Designing a minibinder against Hoeflea HOE425_333191

The target was the UPF0102 protein HOE425_333191 from Hoeflea, or possibly one domain of it. Its site comprised a largely hydrophobic helix face, the adjoining strand and a tryptophan-bearing loop. All structures and binding changes here were computed, and none was observed experimentally.

Target sequence: MSAGDRLDRKRRSERKGRRAEWFAAMALMLKGYRIVALRYRTPLGEIDIVARKRDLIAFIEVKARRDLASGVDAVSYSAQRRIQAAGELFIGRQPASASLSWRHDIIVVSPWKWPVHLKDAF

Starting binder, 92 residues: EDEEERRRRAFRRRLRRLLSRLRRRLSPRQFERLLRLLRFMFPFFDDDDENENAILLFLERLVRIVSASDDDDKIDRIIANAVRFFAAAMAA

The two are predicted to dock like this:
């Protein structure tokens, strides 16, 4: 396997990750959400998508169906805690944060099917 | 026989069919904005059959929403927000 072949596979894997997030974002927008951020990074953790619909903030973890089929739980407990901590930082930075509600969701993306949106998943 | 070329022809046929449905249901302004959205989406989705299918799935879902919805303002917001989202991604 040549160095060029390895680079091509890495680029394709990165594109597939970006595509899954964009497909999930499209599904959210068709439901009336506004996309606030992609790959929202904090010192405590990273959130794949932050979306908003009225006073509801949805913190979205995007999973490819292939990843779930590999026998790993959708989101580990340690990952859930990091995502929740990052979400609390996001909420604390919002104007009128006391009027906001928020939820942690999972969106499962497949190449040939419409994304499945699992609300209030953790 | 070139399977890639056959697949591209099938994609174009499905795309045209979906756009024809949307053209009949959307206002001319909404349809022009949809075409602009697709121009922004294609650079992110243009290099294999999974990407082409994602575009078709998006359009199929949009057809369902437009056909079932009596809320024209919702449709306008969906298209405008998507255009803004992908336009920003293109600029970055």
């Amino acid at each position: 396997m040549s160095a060029g072949d390895r680079l091509d596979r890495k680029r394709r894997s990165e594109r597939k990750g970006r595509r899954a997030e964009w497909f999930a974002a499209m599904a959210l927008m068709l439901k009336g959400y506004r996309i606030v951020a992609l790959r929202y990074r904090t010192p405590l953790g990273e959130i794949d998508i932050v979306a908003r619909k009225r006073d509801l903030i949805a913190f979205i973890e995007v999973k490819a169906r292939r990843d779930l089929a590999s026998g790993v739980d959708a989101v580990s407990y340690s990952a859930q805690r990091r995502i929740q901590a990052a979400g609390e930082l996001f909420i604390g930075r919002q104007p009128a944060s006391a009027s906001l509600s928020w939820r942690h969701d999972i969106i499962v993306v497949s190449p040939w099917k419409w994304p499945v949106h699992l609300k209030d998943a953790f | 026989e070139d399977e890639e070329e056959r697949r591209r022809r099938a994609f174009r046929r499905r795309l045209r069919r979906l756009l024809s449905r949307l053209r009949r249901r959307l206002s001319p302004r909404q349809f022009e904005r949809l075409l602009r959205l697709l121009r922004f989406m294609f650079p992110f989705f243009d290099d294999d059959d999974e990407n082409e299918n994602a575009i078709l799935l998006f359009l199929e879902r949009l057809v369902r929403i437009v056909s079932a919805s009596d809320d024209d303002d919702k449709i306008d917001r969906i298209i405008a927000n998507a255009v803004r989202f992908f336009a920003a991604a293109m600029a970055a």

The target helix presented R19, W22, F23, M26, M29 and L30, the strand R34, I35 and L38, and the loop P111 to P115. The binder faced them with helices 2, 3 and 4 and a connecting loop. Each variant was made from the best design so far, and all substitutions were in the binder.

When E to R at position 50 and N to F at 53 were introduced, predicted binding held about steady. R50 added packing on target W112 and a hydrogen bond to the target's R66 backbone. F53 stayed against W112 but could not keep asparagine's hydrogen bond to the P111 backbone, so gains and losses may have cancelled. Neither was kept.

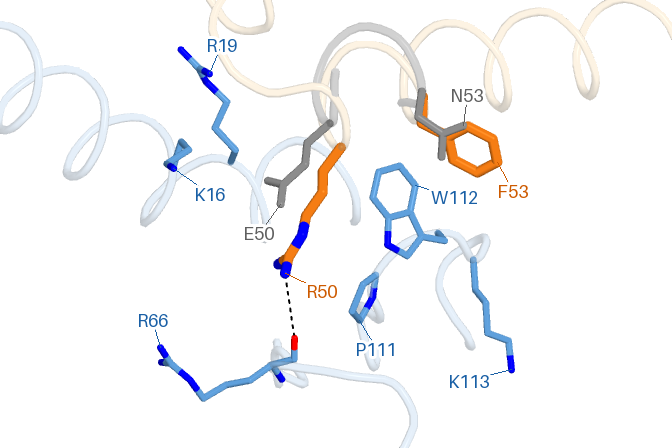
E to R at 50 and N to F at 53 near target P111 and W112, with old side chains gray, new ones orange and target residues blue. Here and below, any dashes link polar atoms that lie close in one sampled model; the text follows the consensus of the predictions, so the two can differ.

Predicted binding for the variant with M to A at 41, F to M at 44 and F to Y at 85 was far weaker. The original residues had covered target M26, W22 and a hydrophobic patch including A25, M29 and I35. The variant could not be placed reliably on the target, leaving the cause open.

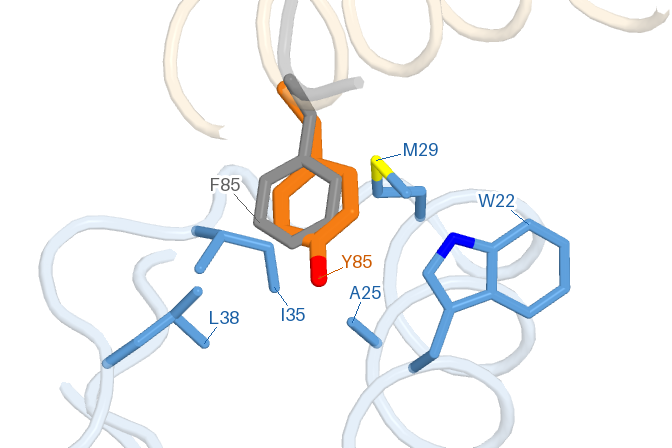
F to Y at 85, with target W22, A25, M29, I35 and L38.

In silico, N to F at 53 with A to M at 54 raised affinity greatly. A54 had only grazed target F23, whereas the longer methionine in helix 3 reached F23, K113 and W114, plausibly filling a gap between the target's helix and loop. F53 again lay on W112. Its earlier neutral showing pointed toward M54, though neither was tested alone. Both were carried forward.

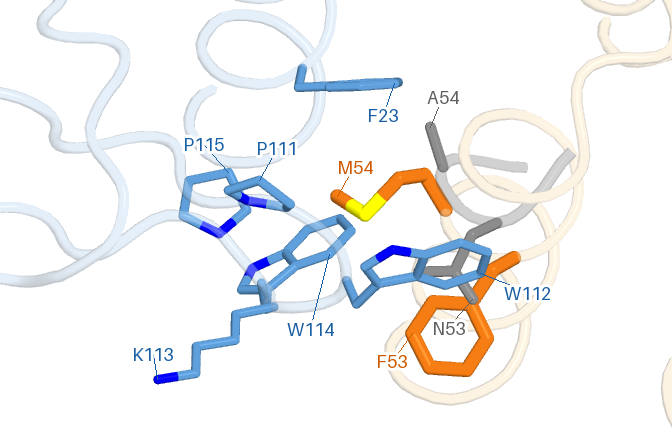
A to M at 54 and N to F at 53, with target F23, W112, K113 and W114.

Modelled affinity after S to R at 20, E to I at 50 and A to T at 82 stood below that of the best design so far. Position 20 had no stable target contact, and T82 touched target M29 as alanine had. I50 kept its packing on the target loop but lost a hydrogen bond to the W112 backbone, one possible cost.

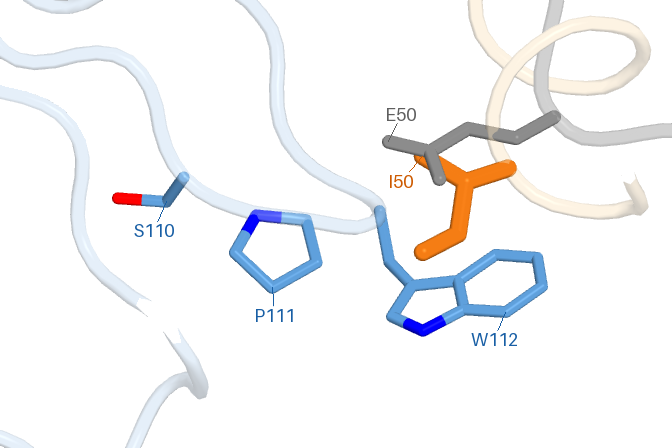
E to I at 50, with target S110, P111 and W112.

When M to L at 54 and R to Y at 61 were introduced, predicted binding fell sharply. The shorter, branched leucine retained target F23 but lost K113 and W114, while Y61 retained W114 but lost L30. Both original side chains were long and flexible, which probably helped them bridge helix and loop.

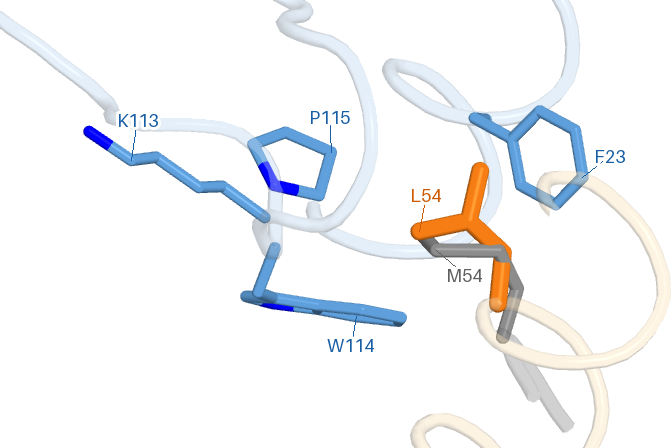
M to L at 54, with target F23, K113, W114 and P115.

Binding for the variant with D to T at 2, L to M at 57 and A to L at 89 was predicted to be stronger. T2 made no lasting contact, and M57 rested on target W114 as leucine had. L89, in helix 4, reached target W22, which alanine had not, making added hydrophobic cover a likely explanation. All three were carried forward.

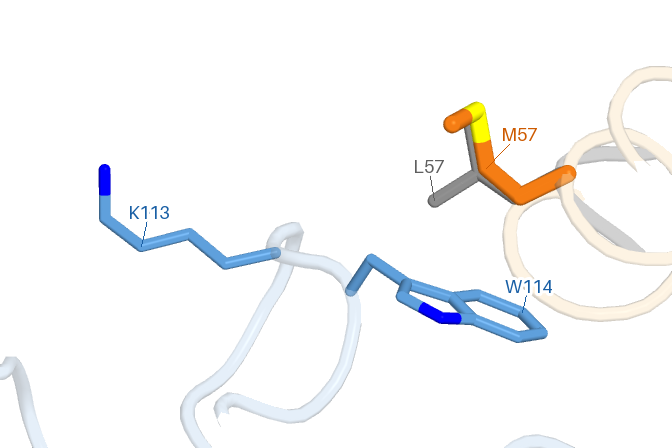
L to M at 57, with target K113 and W114.

In silico, F to L at 44 with F to I at 86 lowered affinity greatly. L44 still met target W22, but I86 lost phenylalanine's contact with target M26. The shorter isoleucine may have left a hollow over the target helix.

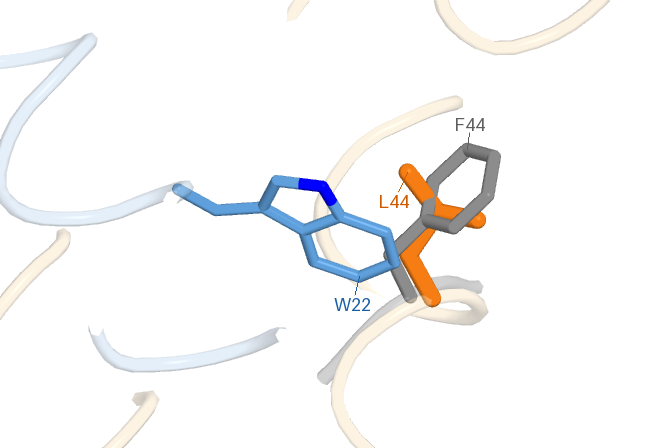
F to L at 44, with target W22.

Computed affinity after F to V at 44 and M to G at 57 stood above that of the best design so far. V44 still packed on target W22, while G57 scarcely reached W114. The contacts did not explain the gain, although position 44 evidently could do without a ring, which cast more suspicion on I86 in the preceding variant. Both substitutions were kept.

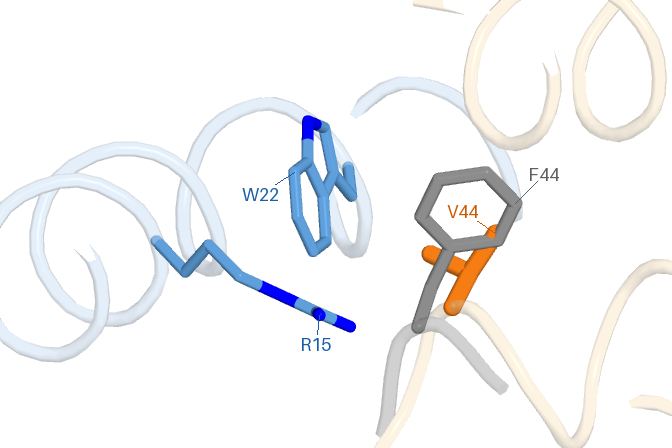
F to V at 44, with target R15 and W22.

When I to F at 78 and L to F at 89 were introduced, predicted binding dropped steeply. F78 added target M29 to its L30 contact, and F89 spread from W22 to R18 and L38. However, binder F45 lost M26 and binder A82 lost M29, suggesting that the bulky rings disturbed the existing fit.

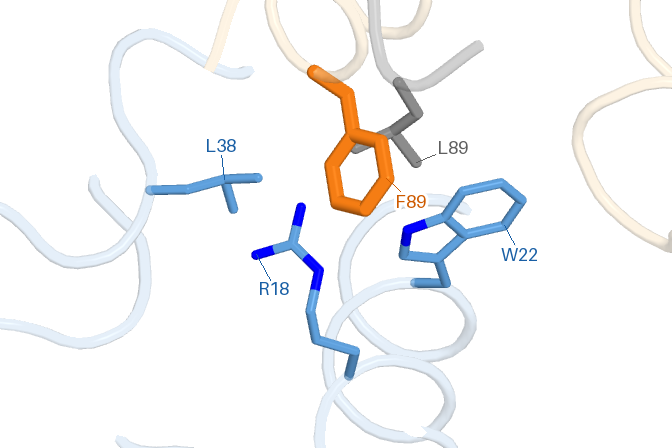
L to F at 89, with target R18, W22 and L38.

Modelled binding strength with R to A at 17 and E to I at 50 seemed level with the best design so far. Position 17 lay off the interface, and I50 kept target F23 while trading P111 for W112. Position 50 appeared not to need its charge. Neither substitution was retained.

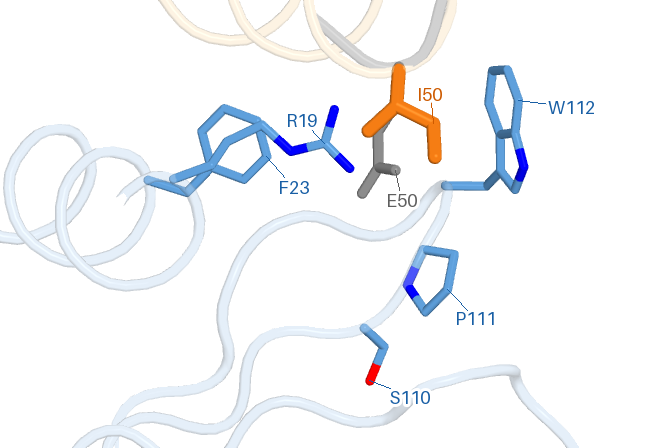
E to I at 50, with target F23, P111 and W112.

In silico, P to F at 43, F to Y at 58 and N to D at 81 left affinity about unchanged. F43 merely brushed target R15. Y58 preserved the ring's packing on target M26, L30 and W114, and D81 lay against target R34 as asparagine had, without forming a salt bridge. The variant was set aside.

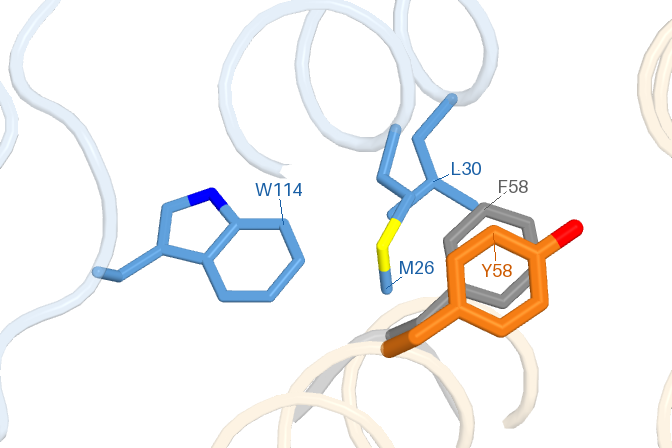
F to Y at 58, with target M26, L30 and W114.

Predicted affinity after R to S at 33 and D to P at 46 stood roughly level with the best design so far. Neither position held a stable target contact before or after, which fitted the result, and neither substitution was kept.

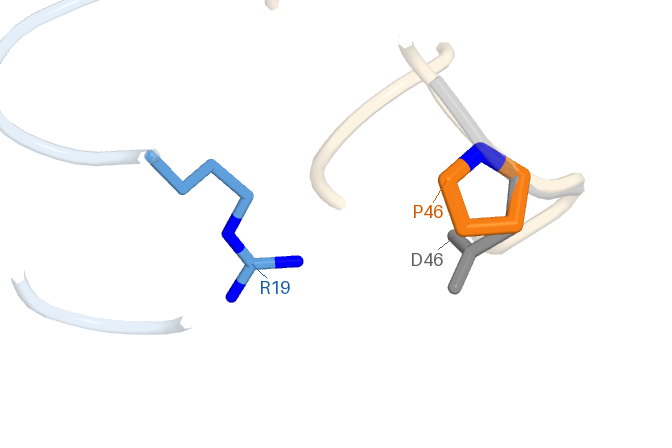
D to P at 46, with target R19.

When F to L at 58 and F to M at 85 were introduced, predicted binding declined severely. Both kept their target partners, with L58 adding W22 and M85 adding M26, but binder V44 lost W22 and binder F45 lost M26. Flat, rigid rings may have supported the interface better than these aliphatic chains.

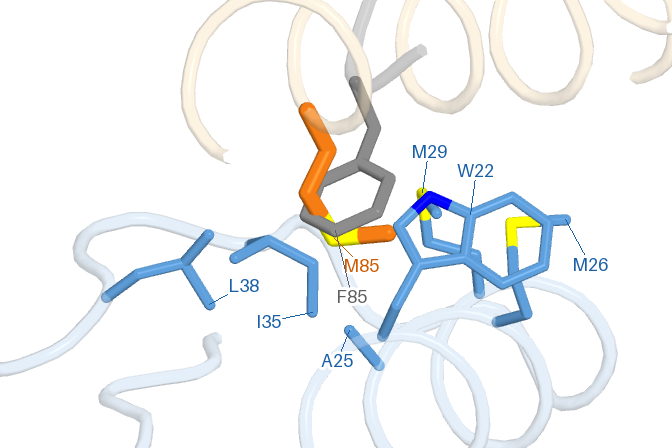
F to M at 85, with target W22, A25, M26, M29, I35 and L38.

Computed binding for the variant with M to F at 54 and A to Q at 82 was weaker. F54 added target M26 to methionine's partners, and Q82 hydrogen-bonded to the M26 backbone. Binder E50 lost F23 and binder N81 lost R34, so the larger side chains may have pushed their neighbours away.

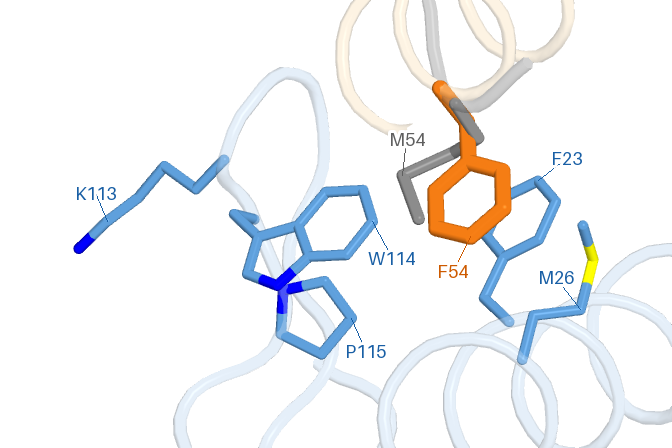
M to F at 54, with target F23, M26, W114 and P115.

In silico, F to Y at 58 with L to V at 62 lowered affinity. Y58 kept the same partners and position 62 still only skimmed target L30, but binder F85 lost target W22. Since Y58 had been tolerated earlier, V62 or the pairing may have shifted the packing.

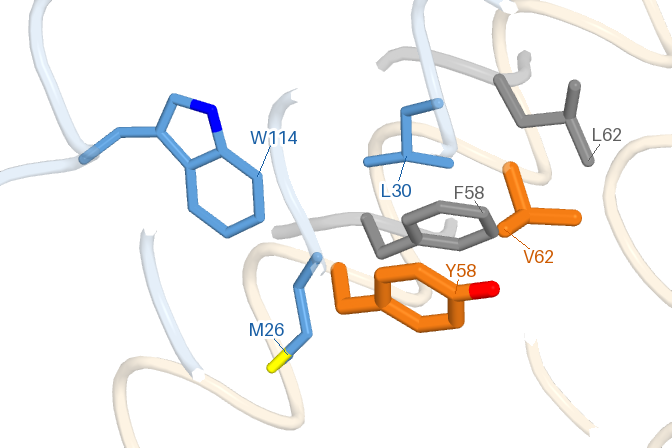
F to Y at 58 and L to V at 62, with target M26, L30 and W114.

Modelled affinity after D to Y at 48, F to Y at 58 and L to E at 89 stood below that of the best design so far. Y48 replaced a salt bridge to target R19 with packing, binder N51 lost its hydrogen bond to R19, and Y58 lost W114. E89 gained a salt bridge to target R18 and a hydrogen bond to W22, apparently not enough to compensate.

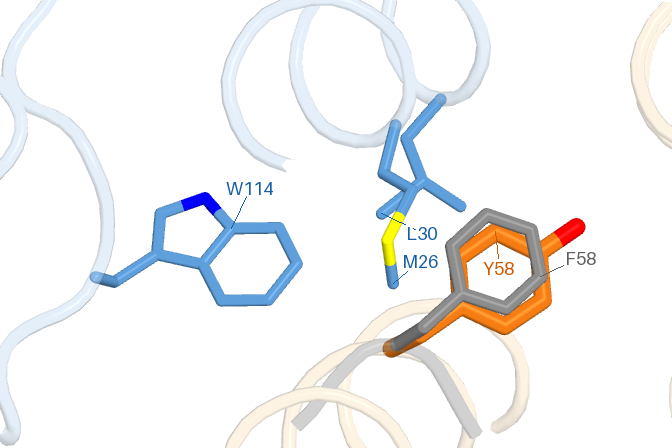
F to Y at 58, with target M26, L30 and W114.

When R to F at 61 and R to K at 77 were introduced, predicted binding weakened greatly. K77 gave up only a glancing contact with target G32. F61 still touched target L30 and W114, but binder F58 lost W114 and binder I65 lost L30. As with tyrosine earlier, a ring at 61 may have fitted less well than arginine's flexible chain.

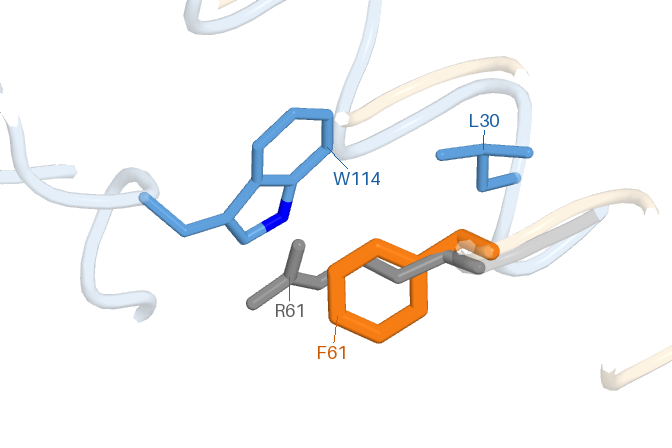
R to F at 61, with target L30 and W114.

The best design overall was the variant that introduced V44 and G57, and it also carried T2, F53, M54 and L89. It was predicted to bind far better than the start, with a confidently modelled interface.

Final sequence: ETEEERRRRAFRRRLRRLLSRLRRRLSPRQFERLLRLLRFMFPVFDDDDENEFMILGFLERLVRIVSASDDDDKIDRIIANAVRFFAALMAA

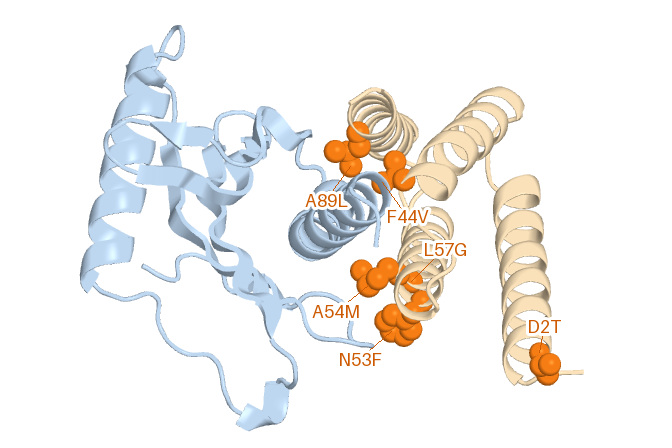
The final complex, with the target pale blue, the binder pale orange and side chains differing from the start as orange spheres.

The predictions favored hydrophobic cover of the target helix by binder M41, F45, F58, F85 and F86, with aliphatic V44 and L89 on target W22 and I65 and I78 on L30. They favored long, flexible chains between helix and loop, with M54 joining F23 to W114 and R61 joining L30 to W114. Binder F53 covered target W112, while acidic D48 and polar N51 held R19. Position 50 accepted varied side chains, and 57 needed none.

The predictions disfavored variants that removed the rings at 58, 85 or 86, put rings at 54, 61, 78 or 89, shortened M54 to leucine, enlarged A82 or broke the salt bridge to R19. Because substitutions always came in groups, these preferences remained inferences, but extra contacts repeatedly failed to help when neighbouring ones were lost.